Recognition of an Actinomycetota protein by a nanobody

The target is an Actinomycetota protein containing a "biogenesis factor required for ATP synthase 1-like" C-terminal domain, and the sequence used may be one domain of it. Its site lies mostly on β-strands and mixes aromatic and aliphatic side chains with charged ones.

Target sequence: MTTLREILNNITGVWEGTYSHFKPDGTLIEKYGSRQETRLDGNNWFERILYSYNDKPKETLDFRAILSGENLLFEDENFLGRTIVASPTIYVFPYTWKNKPHLSILEIINMVTNDYRTRLWQHYEHGKLIKTTLIEETRTPGGNVAIWS

Starting nanobody: QVQLQESGGGLVQAGGSLRLSCTTSGRTAGIDTMSWFRQAPGEEREFVGAISWHVDSTYYADSVKGRFTISRDNAKNTFYLQMNSLKTEDTAVYYCAAERMAASSLVPRLWTYWGQGTQVTVSS

Predicted complex (target, then binder):
Amino acid sequence: MTTLREILNNITGVWEGTYSHFKPDGTLIEKYGSRQETRLDGNNWFERILYSYNDKPKETLDFRAILSGENLLFEDENFLGRTIVASPTIYVFPYTWKNKPHLSILEIINMVTNDYRTRLWQHYEHGKLIKTTLIEETRTPGGNVAIWS
Amino acid sequence: QVQLQESGGGLVQAGGSLRLSCTTSGRTAGIDTMSWFRQAPGEEREFVGAISWHVDSTYYADSVKGRFTISRDNAKNTFYLQMNSLKTEDTAVYYCAAERMAASSLVPRLWTYWGQGTQVTVSS
């Protein structure tokens, strides 16, 4: 059975692609570019995401988590979720927030190849879908992440 | 950065009505949900209701359903909480909130931007 550590190792590296956000009826809300850098060091998981909005300043988001058994533990959030391994290449992450019970997120990651993946976010409010996000990413050569260099 | 400003709070008799306003300004890109919360003294902040930014959906806590209505006026960048048939237990500070979700490979993040709050006091 694929472990969470194996999943994190499989997705480590630099990924470039696009985010496309849609209303539930399929209407495009917005689309922008992204670069995501991820790394596992021992049990420390690091992510940095750089968004390139149309004519808008870039936005950088940094994340840190601790791998503990089959869970990622996030210091900054009171949220609940666990990884569900649907197959060696399809991973499902249902998340909620303890203090915001009206919101939840479902993410599906599909490792189409070692160097190309899709991610789907489904955003819910009280069980009703309010937004979907399709993310399409290609691994950038040179593979190592320097989140804080 | 989005900024939120509530108005319309005050003192009202039980059975009465009051309309709160939440005006948004600044950067609203990426906001997914506008919500109302309330907090009575000594209690935790309680969800009242929400309206989705991208679809025409509203949701209400059971305690206010049928009495409170959330609406929006996009031309004025303003969201409203219409409170009818008020009860003394509705006495609280009311907050509007804007919620933004961003994606990472394994981590959703939720940012909540809060207004300052407006006091609603319902007298018997």

All structures and outcomes here are computed predictions, not measurements. Numbering is sequential along each chain, without an antibody scheme. Each step makes replacements in the parent, the best nanobody so far, and their individual effects are not isolated.

Step 1 makes T33→V in CDR1, I51→P in CDR2 and R100→K in CDR3. T33 grazes target E125, I51 has no steady partner, and R100 forms a salt bridge with target E59. The set is predicted to impair binding. Lysine keeps the bridge and valine rests against E125, but binder S52 loses its hydrogen bond to that glutamate, perhaps because the neighbouring proline distorts the backbone.

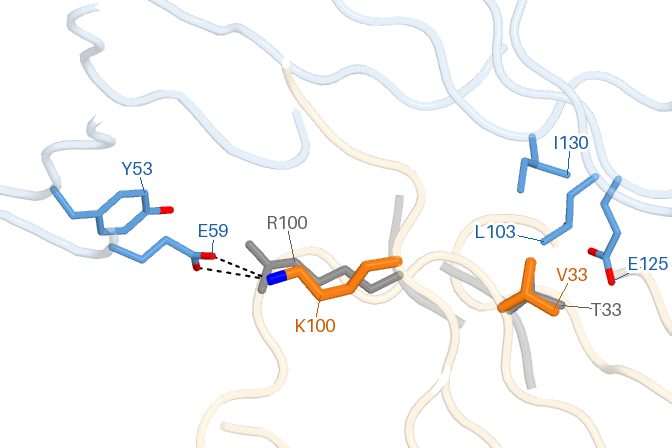
T33→V and R100→K near target E59 and E125, with old side chains gray, new ones orange and target residues blue. Here and below, any dashes link polar atoms that lie close in one sampled model; the description keeps to bonds found in a majority of the models.

Step 2 combines H54→Y and S57→Y in CDR2 with L106→G in CDR3. H54 touches target I29 and K131, S57 meets target K128, and L106 occupies a hydrophobic pocket including target L8, I11 and F93. Binding is predicted to improve greatly, and this becomes the parent. The tyrosines keep the old contacts, with Y57 adding target E125, while glycine vacates the pocket and hydrogen-bonds through its backbone to target Y95 and E107. Broader aromatic surfaces or a less strained loop may be responsible.

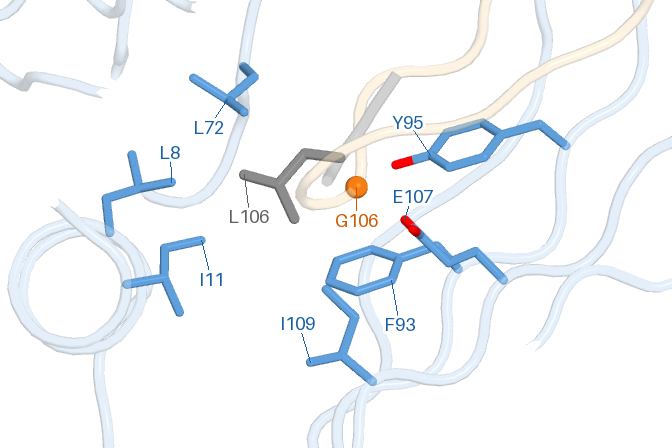
L106→G among target L8, I11, F93, Y95 and E107.

In step 3, T33→S accompanies P108→G in CDR3. T33 only brushes target E125, while P108 lies against target F79, Y95 and W97. The pair is predicted to improve binding and is carried forward. Serine hydrogen-bonds to E125, as binder Y59 now does, and glycine hardly touches the aromatic rings. The new bonds and a freer loop may outweigh the lost packing.

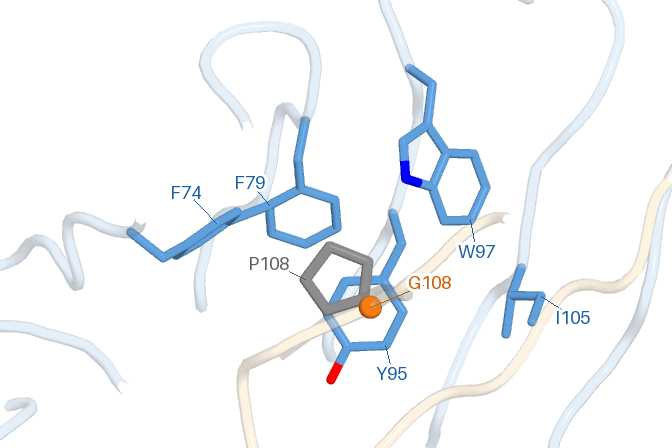
P108→G beside target F79, Y95 and W97.

Step 4 alters CDR3 with E99→T, S104→N and G108→F. E99 pairs with target K100, S104 hydrogen-bonds to target Q36 and E47, and G108 skims the aromatic patch. These replacements are predicted to impair binding severely. Phenylalanine packs into the patch, but the salt bridge and both hydrogen bonds disappear, probably at a greater cost.

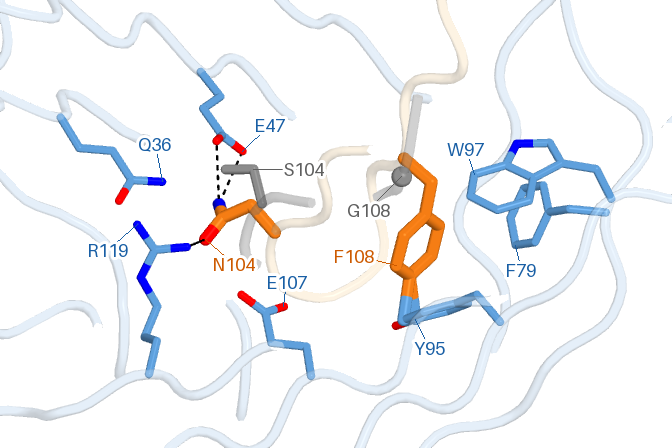
S104→N and G108→F with target Q36, E47, F79 and W97.

Step 5 brings M34→L, A102→V and A103→G. M34 has no steady contact, A102 grazes target W121, and A103 rests on target Y95, I105 and W121. Predicted binding is essentially unchanged, so the parent stays. Valine reaches target L61 and F63 and glycine's backbone bonds to W121, gains possibly offset as binder V107 loses its backbone bond to Y95.

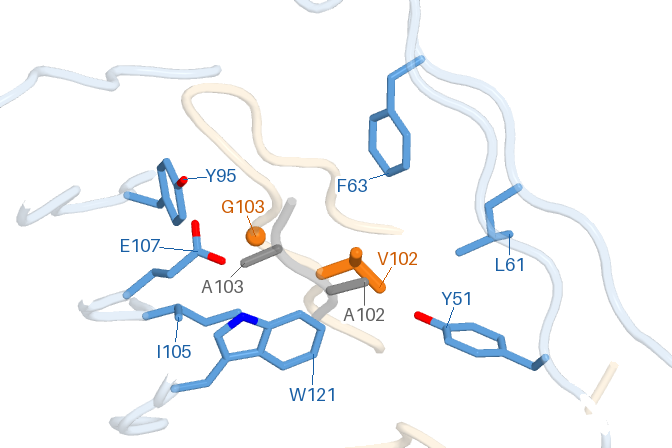
A102→V and A103→G near target L61, F63 and W121.

Step 6 pairs G106→F with G108→M. The first glycine bonds through its backbone to target Y95, and the second lightly touches the aromatic patch. The combination is predicted to impair binding greatly. Phenylalanine fills the hydrophobic pocket and methionine covers the patch, yet binder A103 loses its packing against target Y95 and I105. The added bulk may displace the loop.

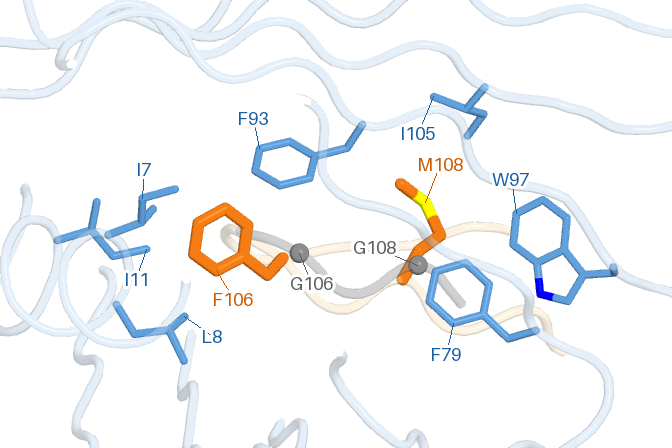
G106→F and G108→M among target L8, I11, F93 and W97.

Step 7 introduces S52→A, W53→Y and V107→G. S52 bonds to target E125 and touches target I130, W53 has no steady partner, and V107 contacts target F63. Little changes in predicted binding, and the parent is retained. Alanine keeps the I130 contact and glycine keeps a backbone bond to target Y95. New hydrogen bonds elsewhere may compensate for the trimmed side chains.

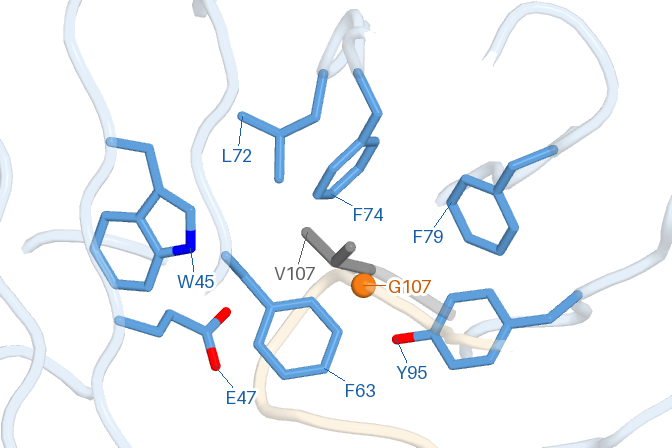
V107→G beside target F63, F74 and Y95.

Step 8 makes A103→Y, G108→Y and L110→Y. A103 sits against target Y95, I105 and W121, G108 skims the aromatic patch, and L110 touches target W97, K100 and L103. The tyrosines are predicted to impair binding sharply. Binder Y103 adds contacts, but Y108 packs only against target W97 and Y110 only against target K100. Three large rings probably fit this space poorly.

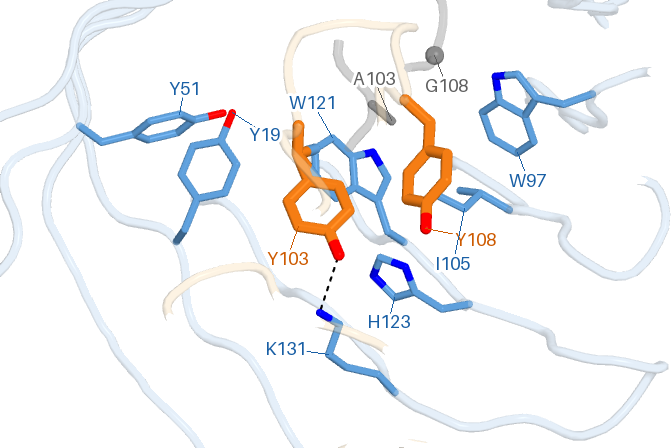
A103→Y and G108→Y with target Y51, W97, W121 and H123.

Step 9 joins S52→E, G106→W and G108→M. S52 bonds to target E125, G106 bonds to target Y95, and G108 brushes the nearby rings. This set is predicted to impair binding greatly. No reliable bound arrangement emerges, so contacts cannot explain the result, though crowding and repulsion between the glutamates are plausible.

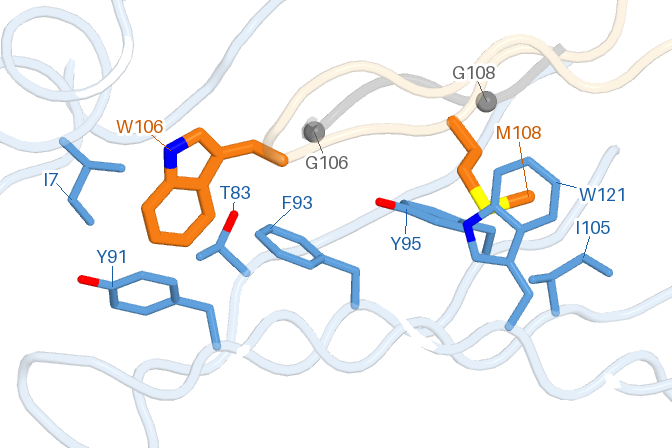
G106→W and G108→M with target F93, Y95, I105 and W121.

Step 10 consists of A29→L, E99→D and A103→G. A29 in CDR1 grazes target E30, E99 pairs with target K100, and A103 contacts target Y95, I105 and W121. Together they are predicted to improve binding, giving a new parent. Leucine lies against target E30, Y32 and Y53, aspartate preserves the salt bridge, and glycine makes only light contacts. The leucine's added packing is a likely contributor.

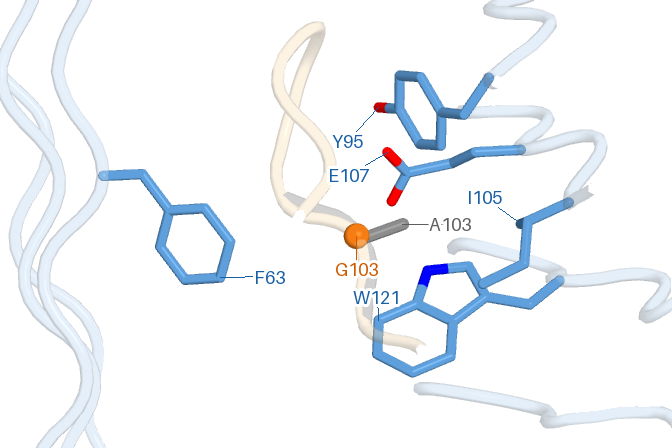
A103→G near target Y95, I105 and W121.

Step 11 makes G106→M and V107→L. Both old residues bond through the backbone to target Y95, and V107 also touches target F63 and F74. Predicted binding stays level, and the parent stands. Methionine enters the hydrophobic pocket and leucine adds target L72 and F79, while binder S104 and S105 each lose a hydrogen bond. The pocket apparently tolerates a flexible occupant without clear benefit.

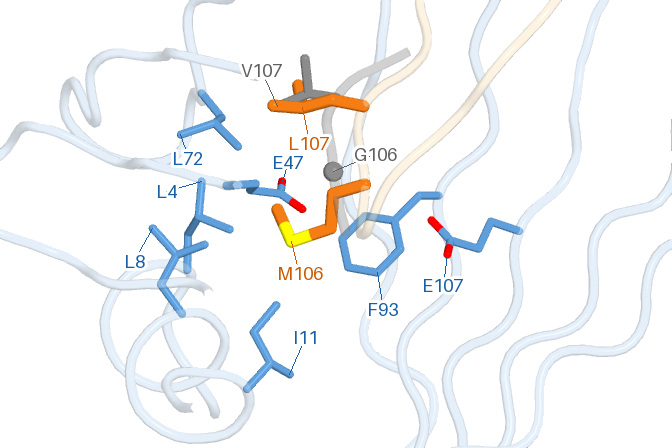
G106→M and V107→L among target L8, I11, L72 and F93.

Step 12 combines R100→L, R109→S and L110→I. R100 pairs with target E59, R109 bonds to the backbone of target D62, and L110 contacts target W97, K100 and L103. The replacements are predicted to impair binding. Isoleucine keeps the same partners, so the loss of both arginines' polar interactions is the likelier cause.

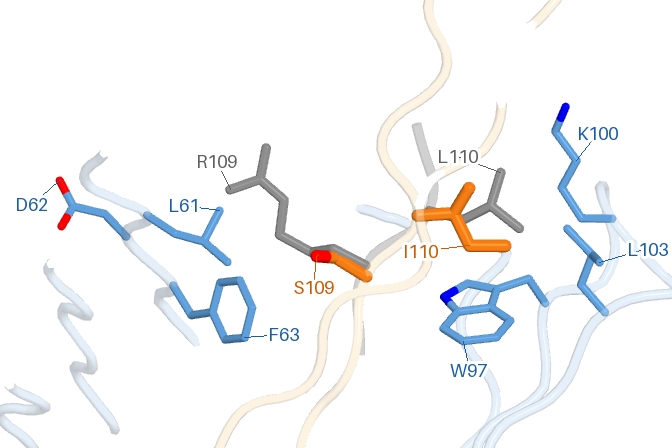
R109→S and L110→I with target D62, F63, W97 and K100.

In step 13, G30→S comes with Y57→N. G30 brushes target K131, while Y57 bonds to target H126 and leans on target K128. The predicted effect is negligible, and neither is kept. Serine remains peripheral and asparagine loses the ring's contacts, perhaps balanced by a new salt bridge between binder R27 and target E30.

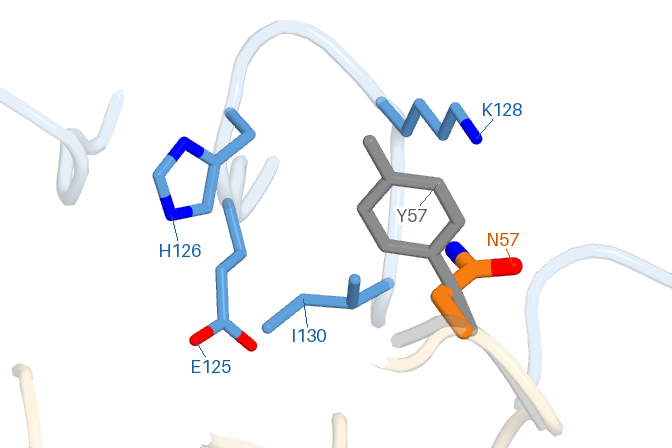
Y57→N beside target H126, K128 and I130.

Step 14 introduces S52→G, G103→P and L110→P. S52 bonds to target E125, G103 skims target W121 and nearby residues, and L110 rests on target W97, K100 and L103. The trio is predicted to impair binding severely. Glycine has no steady contact, and the prolines pack only against W121 and W97, respectively. Their restricted backbones may bend CDR3 out of shape.

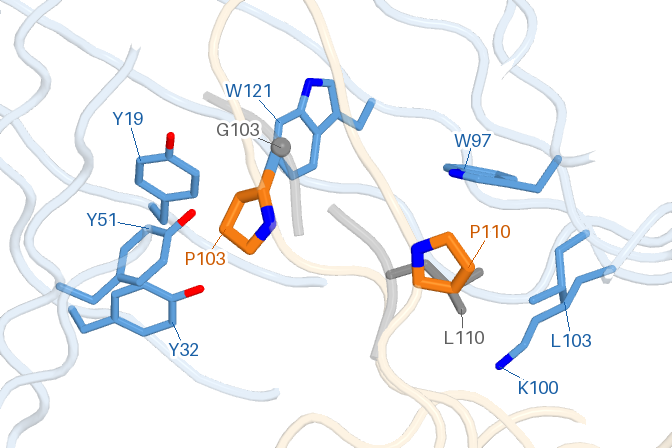
G103→P and L110→P near target W97, K100 and W121, with the old binder laid onto the new pose.

Step 15 pairs S33→W with S105→N. S33 hydrogen-bonds to target E125, and the S105 backbone to target E107. These are predicted to impair binding greatly. Tryptophan spreads over target L103, I105 and I130, and asparagine bonds to target Q36. However, the side-chain bonds from binder positions 33 and 52 to E125 vanish, suggesting that the large ring disrupts this polar network.

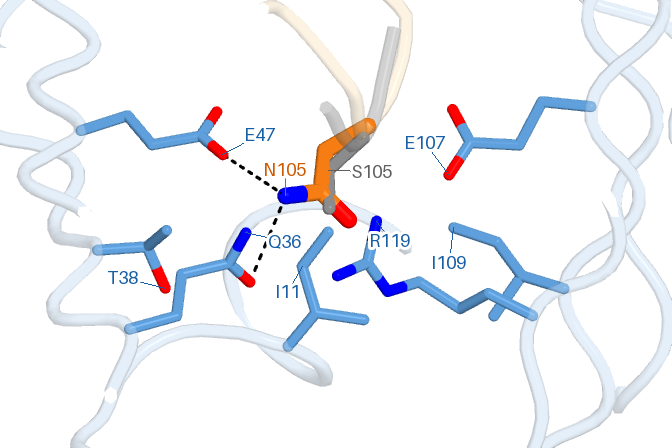
S105→N near target I11, Q36 and E107.

Step 16 applies S52→A and V107→G to the current parent, where S52 bonds to target E125 and V107 touches target F63 and F74. Binding is predicted to stay much the same, and the pair is not adopted. Alanine still meets target I130, and new backbone bonds from binder S104 and S105 may make up for the losses.

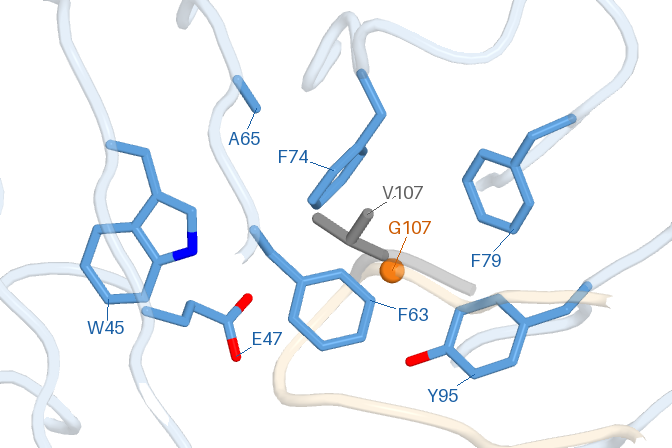
V107→G with target F63, F74, F79 and Y95.

Step 17 makes R27→L, Y59→H and T112→D. R27 pairs with target E59, Y59 contacts target H102, E125 and H126, and T112 touches target K100. Predicted binding holds steady, leaving the parent in place. Histidine reproduces the tyrosine's contacts, leucine meets target K56, and aspartate forms a salt bridge with K100, possibly replacing the one lost.

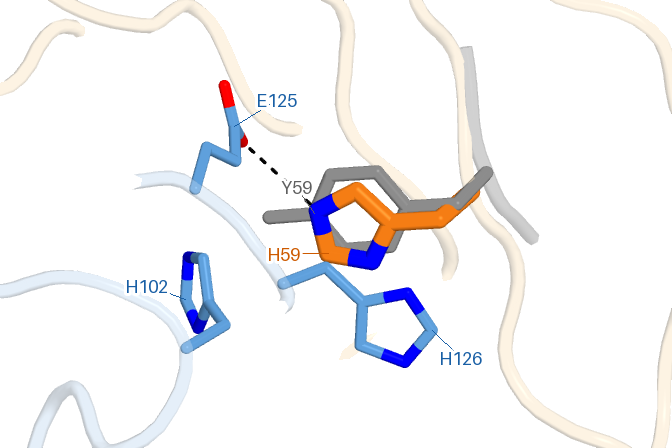
Y59→H beside target H102, E125 and H126.

The best design is the parent from step 10, carrying A29→L, T33→S, H54→Y, S57→Y, E99→D, A103→G, L106→G and P108→G. Together these are predicted to improve binding greatly over the start, with a confidently modelled interface.

Final nanobody: QVQLQESGGGLVQAGGSLRLSCTTSGRTLGIDSMSWFRQAPGEEREFVGAISWYVDYTYYADSVKGRFTISRDNAKNTFYLQMNSLKTEDTAVYYCAADRMAGSSGVGRLWTYWGQGTQVTVSS

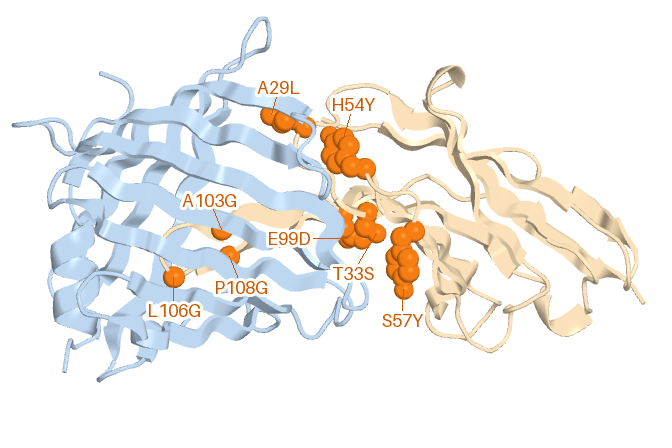
The whole final complex, with the target pale blue, the binder pale orange and side chains that differ from the start as orange spheres.

The predictions favor a compact, flexible CDR3 against the target's aromatic strands, with glycine at binder positions 103, 106 and 108 and hydrophobic support from binder M101, L110 and W111. They favor an acid at 99 facing target K100, arginine at 100 facing target E59, and serine at 104 for target Q36 and E47. In the other loops, they favor leucine at 29, a small hydrogen-bond donor at 33 for target E125, and aromatic residues at 54 and 59. Binder positions 57 and 107 appear more forgiving, and 106 tolerates methionine.

The designs predicted to fare worst carry bulk at binder position 33 or 108, or tyrosine or proline at 103 and 110. Extra hydrophobic contact is best avoided where it would disturb the loop's fit or its polar anchors.